Shaping an antibody Fv against a cupin domain

A proline, its ring closed back onto the backbone, sat in a surface loop of our target, the (S)-ureidoglycine aminohydrolase cupin domain-containing protein from Pseudomonadota. The binder was an antibody Fv, and a script chose the replacements, making each mutant from the best design so far, which I will call the working design. Every structure and binding outcome here was computed, and nothing was measured.

The target sequence, possibly one domain of the full protein, was: MTTPIMKSPLAITDLVDWGVIPTMIEGESRTSGKLLHKGPEGRSECGLWVCTPGKWHCHVTGDEFCHFLEGRCTYVHESGEVIEIEPDTAAFFPQDWKGVCTVHETIKKVYMIR

The starting heavy and light chains were: VH: QVQLKQSDAELVKPGASVKISCKASGYIFIEYLLHWVKQKPEQGLDWIGYIVTDFDITKYNEKFKDKVTLTADKSSSTASMHLNSLTSEDSAVYFCKREHRDDDYWGQGTTLTVSS VL: DILMTQSHKFMSTSVGDRVSITCKASQDINTNVAWYQQKPGRSPKVLIYSGDILETGVPDRFTGSGSGTDFTLTISNVQSEDLTDYFCQQSLGLELTFGVGTKLELK

Predicted complex (target, then binder):
């Protein structure tokens, strides 16, 4: 067993297409990524994720830690809380966080969700 | 283990409506969208649409938008396809299919026969 | 509106041969293509996705190639169980667009 590592994630460009966000409100956000590790039965996952501009309904179904490496987006929680994301921002979304994400500039983030 | 179990074959009369179900198990239902696909005998695969099970957001192939309604019931992990105003052109095998991420999962298919 | 064209509806081959099934997309889809096998009375089964990635549990005699608009599924050392239907499918968008299929049959 070898420990998976991802060096220089910001510089990675050979991404797998993960498709268009199916919950779009406005525009067409296309996602891509590179999986670093997936836990048993797919209950946890970490990797690199890229999302192009657009506005979409967001439901974070597990606890998710993110480090946004580049891009800009705005998260609005269903309670009305507004979270502005800029490059080099870390965030934690508790399980069942629901709201709307507006991606202004293409997002590249490393994440872990469980 | 992931499974999509579809309802039994249907024999119906023209003009009627029918509901075909797809019960999901072995994974978290709201985390994957489900596609529906039509296949007439000796023909290719015709995409009907998808449903985002978490939000009840649907997208339809324009060809089917007036024929088909897709629904999902989170409490029973069951997606359903409703077909209205049936004609002989609707006789086909209908599949539900989970969004492909790592693995591919299809229901076993439901044969619909519309016969006068 | 992406169209996937399989120009040969039927292809004849022999057990042990190498055969290539082709598919053309109506626009550049990079490597966003999947290949499916379907046996009579069964649901489709993906063999290859993202152009050349082999689905888990699929024999390595199946290979996918191509990018842009022209794609190929190659079966080396054809087995009797391979004499069935094959479909390409674009995966660029959320809608699933399938080719009409190619039936591989015994020469």
């Amino acid at each position: 067993m070898t420990t998976p590592i991802m060096k220089s994630p910001l510089a990675i460009t050979d991404l797998v297409d993960w498709g268009v966000i199916p919950t779009m409100i406005e525009g067409e956000s296309r996602t891509s990524g590179k999986l670093l590790h997936k836990g048993p039965e797919g209950r946890s996952e970490c990797g690199l994720w890229v999302c192009t501009p657009g506005k979409w309904h967001c439901h974070v179904t597990g606890d998710e830690f993110c480090h946004f490496l580049e891009g800009r987006c705005t998260y609005v929680h269903e309670s009305g809380e507004v979270i502005e994301i800029e490059p080099d921002t870390a965030a934690f979304f508790p399980q069942d966080w629901k709201g709307v994400c507006t991606v202004h500039e293409t997002i590249k983030k490393v994440y872990m969700i469980r | 283990q992931v499974q999509l179990k579809q309802s039994d074959a249907e024999l119906v009369k023209p003009g009627a409506s029918v509901k075909i179900s797809c019960k999901a198990s072995g994974y978290i239902f709201i985390e994957y969208l489900l596609h529906w696909v039509k296949q007439k005998p000796e023909q290719g695969l015709d995409w009907i649409g998808y449903i985002v099970t978490d939000f009840d957001i649907t997208k339809y192939n324009e060809k089917f938008k007036d024929k088909v309604t897709l629904t999902a019931d989170k409490s029973s992990s069951t997606a359903s396809m409703h077909l209205n105003s049936l004609t002989s052109e609707d006789s086909a095998v209908y599949f539900c299919k989970r969004e492909h991420r790592d693995d591919d999962y299809w229901g076993q298919g439901t044969t619909l026969t519309v016969s006068s | 509106d992406i169209l996937m064209t399989q120009s040969h509806k039927f292809m004849s081959t022999s057990v042990g041969d190498r055969v290539s099934i082709t598919c053309k997309a109506s626009q550049d889809i990079n490597t966003n293509v999947a290949w499916y096998q379907q046996k009579p009375g069964r649901s489709p089964k993906v063999l290859i996705y993202s152009g050349d990635i082999l689905e888990t549990g699929v024999p390595d005699r199946f290979t996918g190639s191509g990018s842009g608009t022209d794609f190929t599924l190659t079966i080396s050392n054809v087995q009797s169980e391979d004499l069935t239907d094959y479909f390409c499918q674009q995966s660029l968008g959320l809608e699933l667009t399938f080719g009409v299929g190619t039936k591989l049959e015994l020469k």

Residues were numbered sequentially along each chain, without an antibody scheme, and that proline was target Pro22. The starting design could not be placed on the target with confidence.

The first mutant combined heavy V52S and I57F, both in CDR-H2, and predicted binding was reduced. A small hydrophobic side chain became polar, and a branched one became aromatic. Neither version had a reliable pose, so no contact could explain the decline.

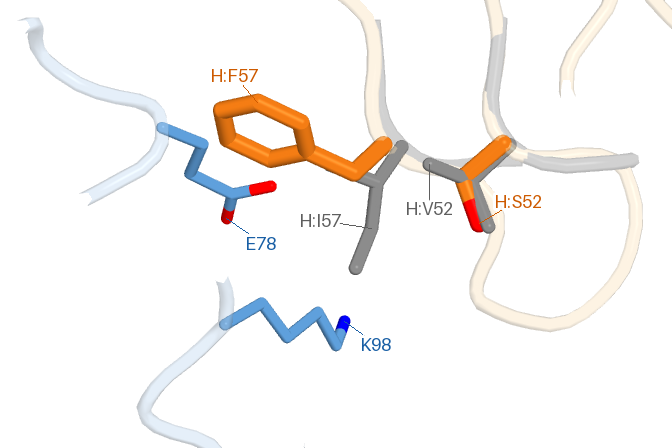
Heavy I57F and V52S are shown near target Glu78 and Lys98, with the old binder laid onto the new pose, old side chains in gray, new ones in orange and target residues in blue. The close-ups each come from a single predicted structure, whose polar contacts are dashed; the text follows the consensus of the predictions, so the two can differ.

Heavy F55R in CDR-H2, together with light G93Q in CDR-L3, was expected to hurt. The pair exchanged an aromatic ring for a positive charge and a flexible glycine for a long amide. The placement stayed uncertain, and the starting design was kept.

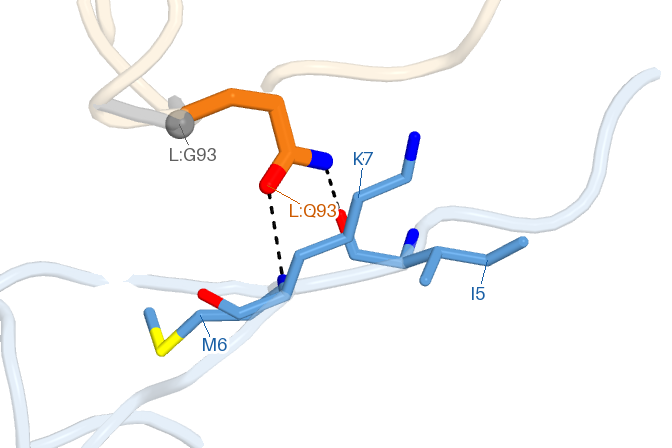
Light G93Q is shown near target Ile5, Met6 and Lys7, with the old binder laid onto the new pose.

The mutant carrying heavy F55V and light S50N was inferior by the score. Valine kept heavy position 55 hydrophobic while shrinking it, and asparagine enlarged a polar residue in CDR-L2. Without a trustworthy complex, I could not say which mattered.

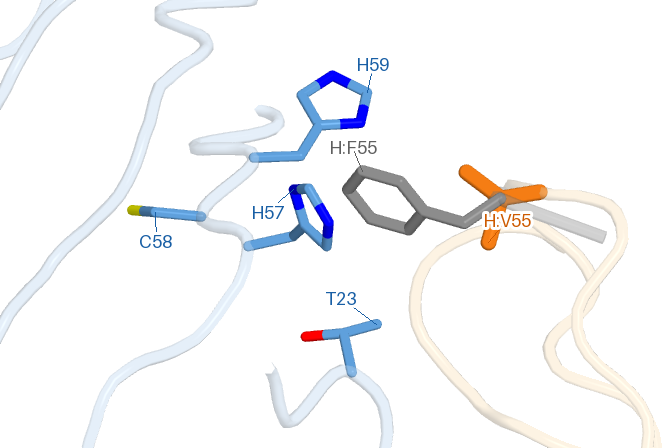
Heavy F55V is shown with target Thr23, His57, Cys58 and His59.

Heavy D54G with light L94F was expected to reduce affinity. CDR-H2 lost a negative charge and CDR-L3 gained an aromatic ring, but the antibody still found no definite position on the target.

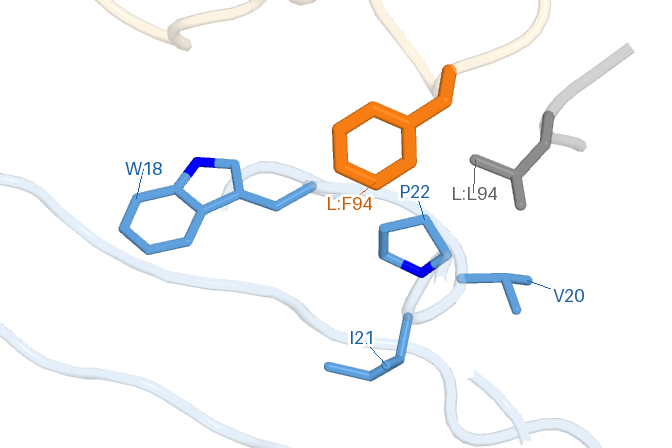
Light L94F is shown with target Trp18, Val20, Ile21 and Pro22.

Heavy F55D and light N32Y gave what was expected to be a weaker binder. An acid took the place of a ring in CDR-H2, and a ring appeared in CDR-L1, with the pose again unresolved. Heavy Phe55 had now fared better than a basic, an aliphatic and an acidic substitute, although each had come with a second replacement.

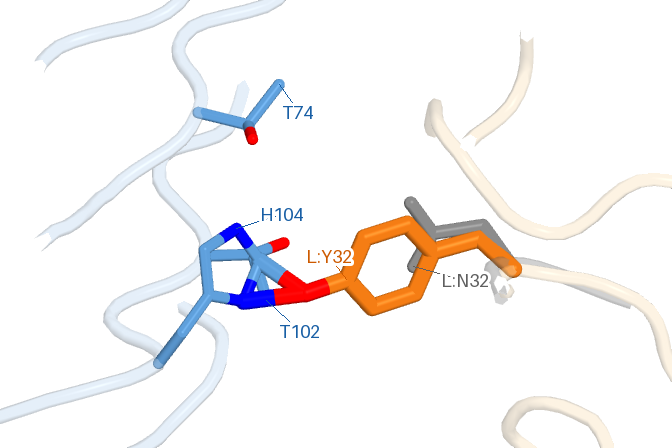
Light N32Y is shown near target Thr74, Thr102 and His104, with the old binder laid onto the new pose.

With heavy D54S and light G93S, predicted binding was reduced. These serines offered small hydroxyl groups, but there was no dependable interface in which to judge them. The starting sequence remained the working design.

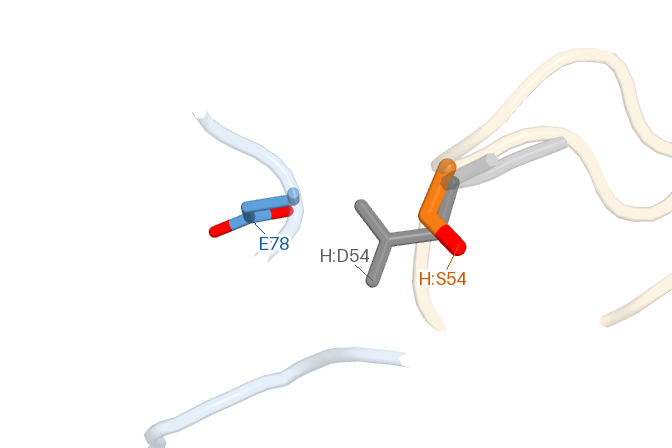
Heavy D54S is shown near target Glu78, with the old binder laid onto the new pose.

Light L92R, in CDR-L3, was expected to enhance affinity. The complex now had a confident pose, in which light Arg92 made a backbone hydrogen bond to target Arg30. It also brought two positive charges close together, which is usually unfavorable, and a backbone bond does not require arginine. The contacts therefore explained the gain only in part. This mutant became the working design.

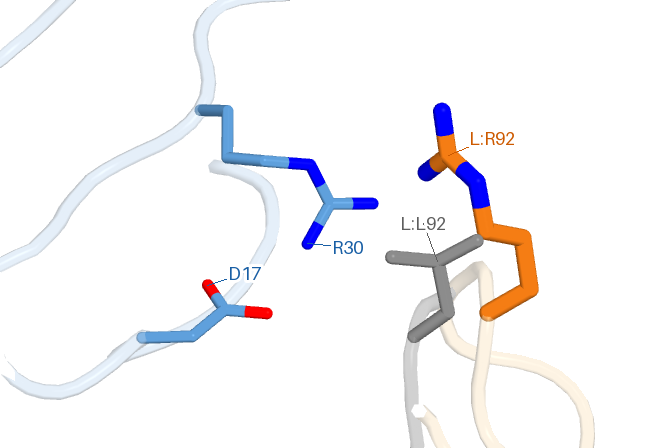
Light L92R is shown with target Asp17 and Arg30.

Heavy R101K, in CDR-H3, left predicted binding essentially unchanged. Neither the arginine nor the lysine held a consistent contact with the target, so in this pose there was presumably little to gain or lose from swapping one positive side chain for another. The arginine stayed.

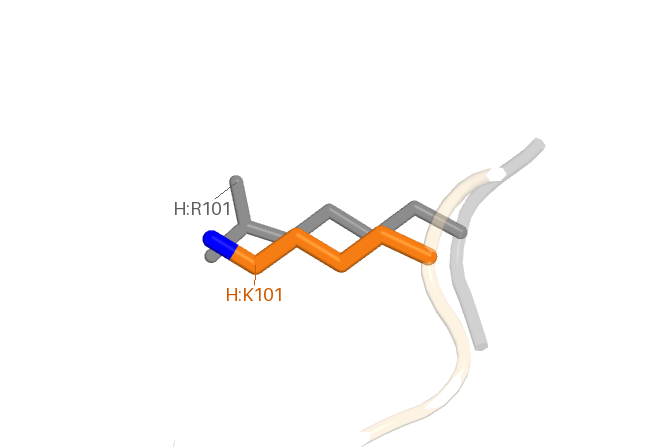
Heavy R101K is shown with no target residue close enough to be drawn.

Light N32L was about level with the working design by the score. The asparagine had only grazed target Asp17, whereas the leucine packed against it. A hydrocarbon offers a carboxylate no hydrogen bond, which may be why closer contact brought no benefit. The replacement was not kept.

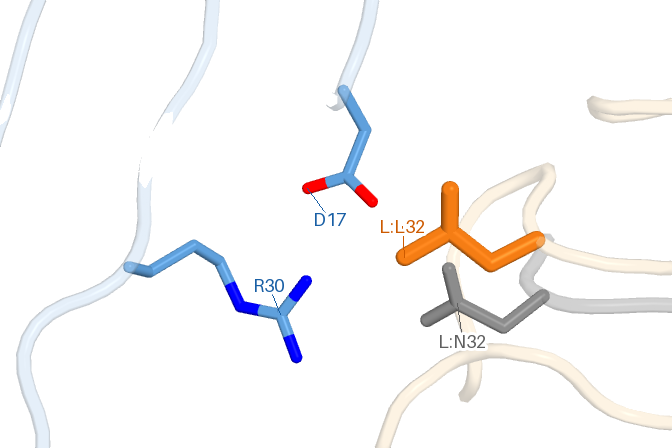
Light N32L is shown with target Asp17 and Arg30.

Heavy V52A with heavy F55L was expected to hurt a great deal. In the working design, heavy Val52 rested on target Pro22, and heavy Phe55 lay against target Thr23, His57 and His59. With both side chains trimmed, the antibody could no longer be placed reliably. I inferred that this CDR-H2 packing helped anchor the complex, with a flat ring well suited to the histidines, but the two replacements could not be separated.

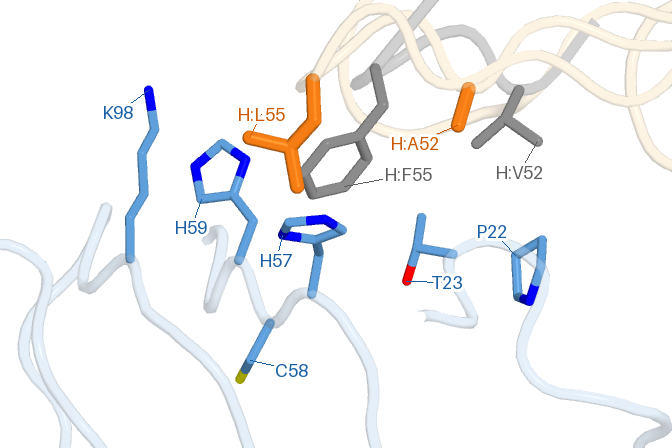
Heavy F55L and V52A are shown with target Pro22, Thr23, His57, Cys58, His59 and Lys98.

Heavy F29P with light R92Y was expected to be a far stronger binder. In CDR-H1, heavy Phe29 had made no lasting contact, while the proline formed a backbone hydrogen bond to target Thr61. Light Tyr92 kept the backbone bond to target Arg30 and now packed against that residue too. An aromatic ring is a good neighbor for arginine, and the like-charge pairing was gone.

The pose also shifted. Heavy Tyr27 settled against target Arg43, and heavy Arg101 gained packing on target Trp18 and a salt bridge with target Glu45, while heavy Ile30 lost its packing on target Thr61. The gain may have come from this whole rearrangement, and neither replacement could take the credit alone. Both were carried forward.

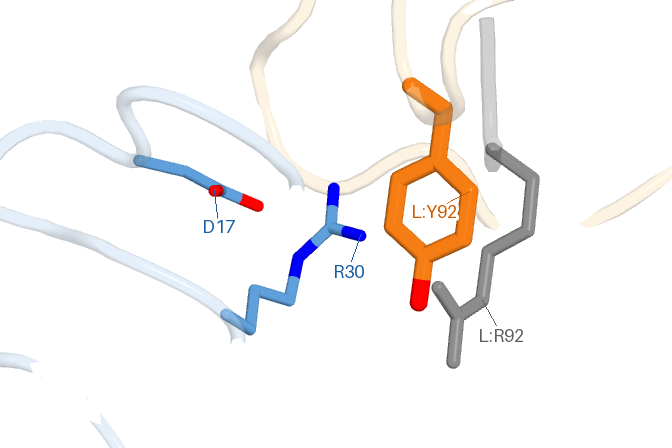
Light R92Y is shown with target Asp17 and Arg30.

Heavy V52L with light S50M was expected to reduce affinity. Leucine packed on target Pro22 as valine had, and methionine pressed against target Val16, which serine had only brushed. Elsewhere, light Asn30 gained packing on target Asp17, and light Asn32 traded its hydrogen bond to that residue's backbone for another to the same residue. However, heavy Arg101 lost a hydrogen bond to target Tyr111, and heavy Asp102 came away from target Leu35. The added bulk may have disturbed the seating of CDR-H3.

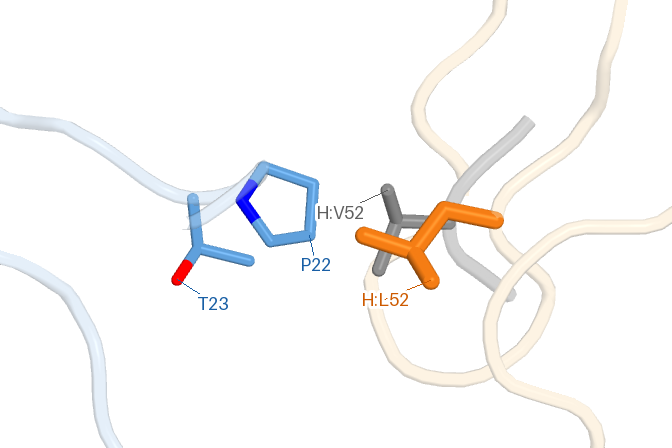
Heavy V52L is shown with target Pro22 and Thr23.

The mutant with light I53T and light L94P was far inferior by the score. In CDR-L2, light position 53 gave up only a marginal contact with target Val16. Light Leu94, however, had packed on target Val20 and Pro22, and proline scarcely reached them. Losing that hydrophobic cover seemed the likelier cause, though it was not tested alone. New packing of heavy Pro29 on target Arg43, and of heavy Ile30 on target Glu45 and Ile113, did not compensate.

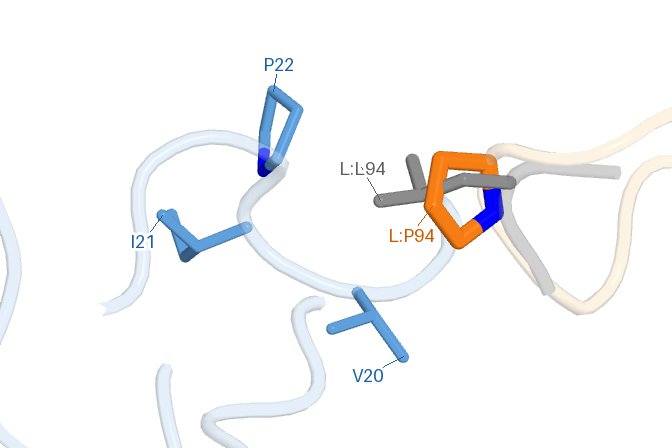
Light L94P is shown with target Val20, Ile21 and Pro22.

With heavy I30G and E31L, both in CDR-H1, predicted binding was improved. The old residues had each made only glancing contact with target Thr61. Now heavy Gly30 made a backbone hydrogen bond to it, and heavy Leu31 packed on target Pro22. Heavy Gln1 also gained packing and a bond between backbones with target Glu41, and heavy Pro29 met target Arg43. Glycine plausibly let the loop approach more closely, while leucine suited the nonpolar proline ring. The pair entered the working design together.

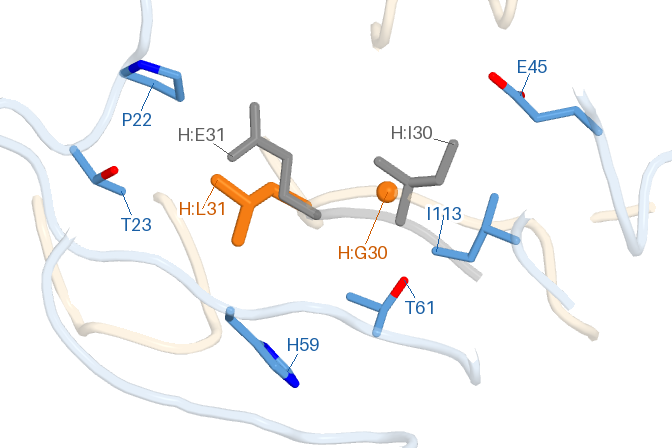
Heavy E31L and I30G are shown with target Pro22, Thr23, Glu45, His59, Thr61 and Ile113.

Light T31K with light N32S was expected to make little difference. Light position 31 did not engage the target with either side chain. Serine at light position 32 preserved a hydrogen bond to target Asp17 but gave up the packing. Changes elsewhere may have balanced out: among them, heavy His100 gained a hydrogen bond to target Glu45, while those from heavy Arg101 to target Tyr111 and from light Asn30 to target Asp17 disappeared. The working design stood.

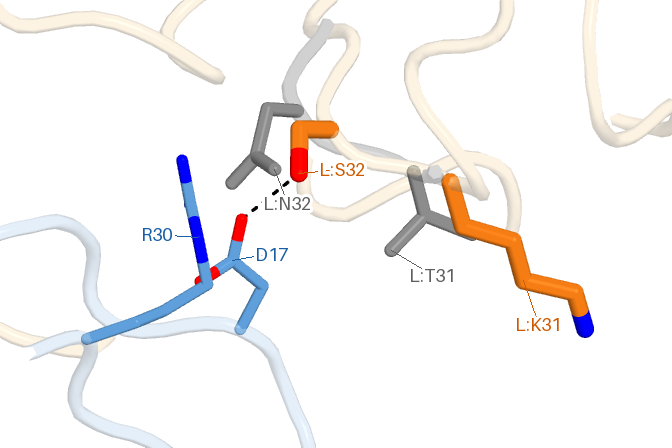
Light N32S and T31K are shown with target Asp17 and Arg30.

Heavy R101K with light N32S was expected to be a much weaker binder. Lysine retained the arginine's packing on target Trp18, salt bridge with target Glu45 and hydrogen bond to target Tyr111, and the serine again bonded to target Asp17 without packing. Heavy Gln1 lost hold of target Glu41, and light Asn30 lost its bond to target Asp17.

These contacts did not readily account for so large a drop. Since light N32S had just been tolerated in another pairing, suspicion fell on the lysine or on the combination. Heavy R101K had been harmless when that position was out of contact, but in the shifted pose, arginine's flat guanidinium group may have fitted the tryptophan and glutamate better.

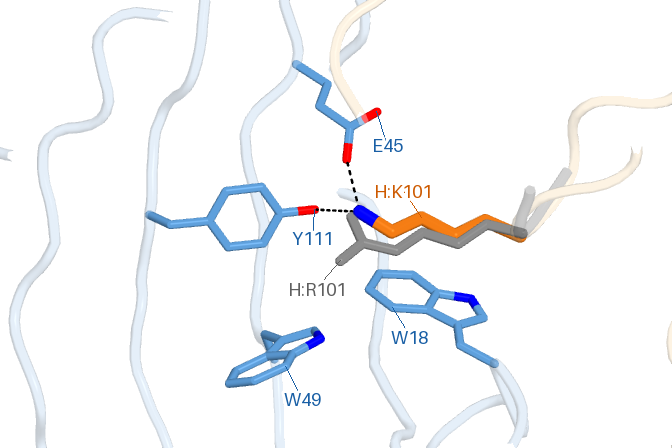
Heavy R101K is shown with target Trp18, Glu45, Trp49 and Tyr111.

Heavy L33M with light T31K left predicted binding about the same. Methionine took over the leucine's packing on target Pro22, suggesting that either hydrophobic side chain could serve, and light Lys31 again found no steady partner. Packing of heavy Gln1 on target Glu41 and of light Asn30 on target Asp17 was lost at no evident cost. Neither replacement was adopted.

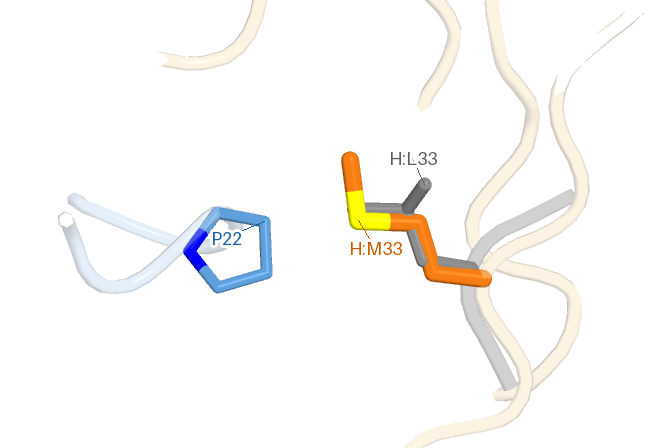
Heavy L33M is shown with target Pro22.

The best design overall thus carried heavy F29P, I30G and E31L, plus light L92Y, reached by way of arginine. It was far superior to the start by the score, and its predicted interface was confident.

Its sequences were: VH: QVQLKQSDAELVKPGASVKISCKASGYIPGLYLLHWVKQKPEQGLDWIGYIVTDFDITKYNEKFKDKVTLTADKSSSTASMHLNSLTSEDSAVYFCKREHRDDDYWGQGTTLTVSS VL: DILMTQSHKFMSTSVGDRVSITCKASQDINTNVAWYQQKPGRSPKVLIYSGDILETGVPDRFTGSGSGTDFTLTISNVQSEDLTDYFCQQSYGLELTFGVGTKLELK

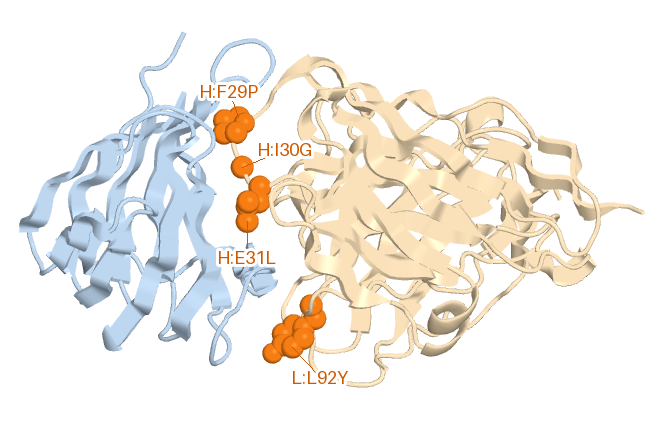
The whole final complex is shown with the target in pale blue, the binder in pale orange and the side chains that differ from the start as orange spheres.

So what did this target want from a binder? The predictions favored hydrophobic cover around target Pro22, supplied by heavy Leu31, heavy Leu33 and light Leu94, with methionine tolerated at heavy position 33. Alongside it, they favored the aromatic heavy Phe55 against target Thr23, His57 and His59, and a compact proline and glycine at heavy positions 29 and 30, with the backbone bonding to target Thr61.

Around the charged residues, the favored design placed heavy Arg101 against target Trp18, Glu45 and Tyr111, and the acidic heavy Asp102 and Asp103 in salt bridges with target Lys38. Light Asn30 and Asn32 offered hydrogen bonds to target Asp17, and the neutral ring of light Tyr92 lay against target Arg30.

With the caution that most replacements came in pairs, the predictions argued against resizing heavy Val52, removing the ring at heavy position 55, putting proline at light position 94, or exchanging heavy Arg101 for lysine once it had engaged the target.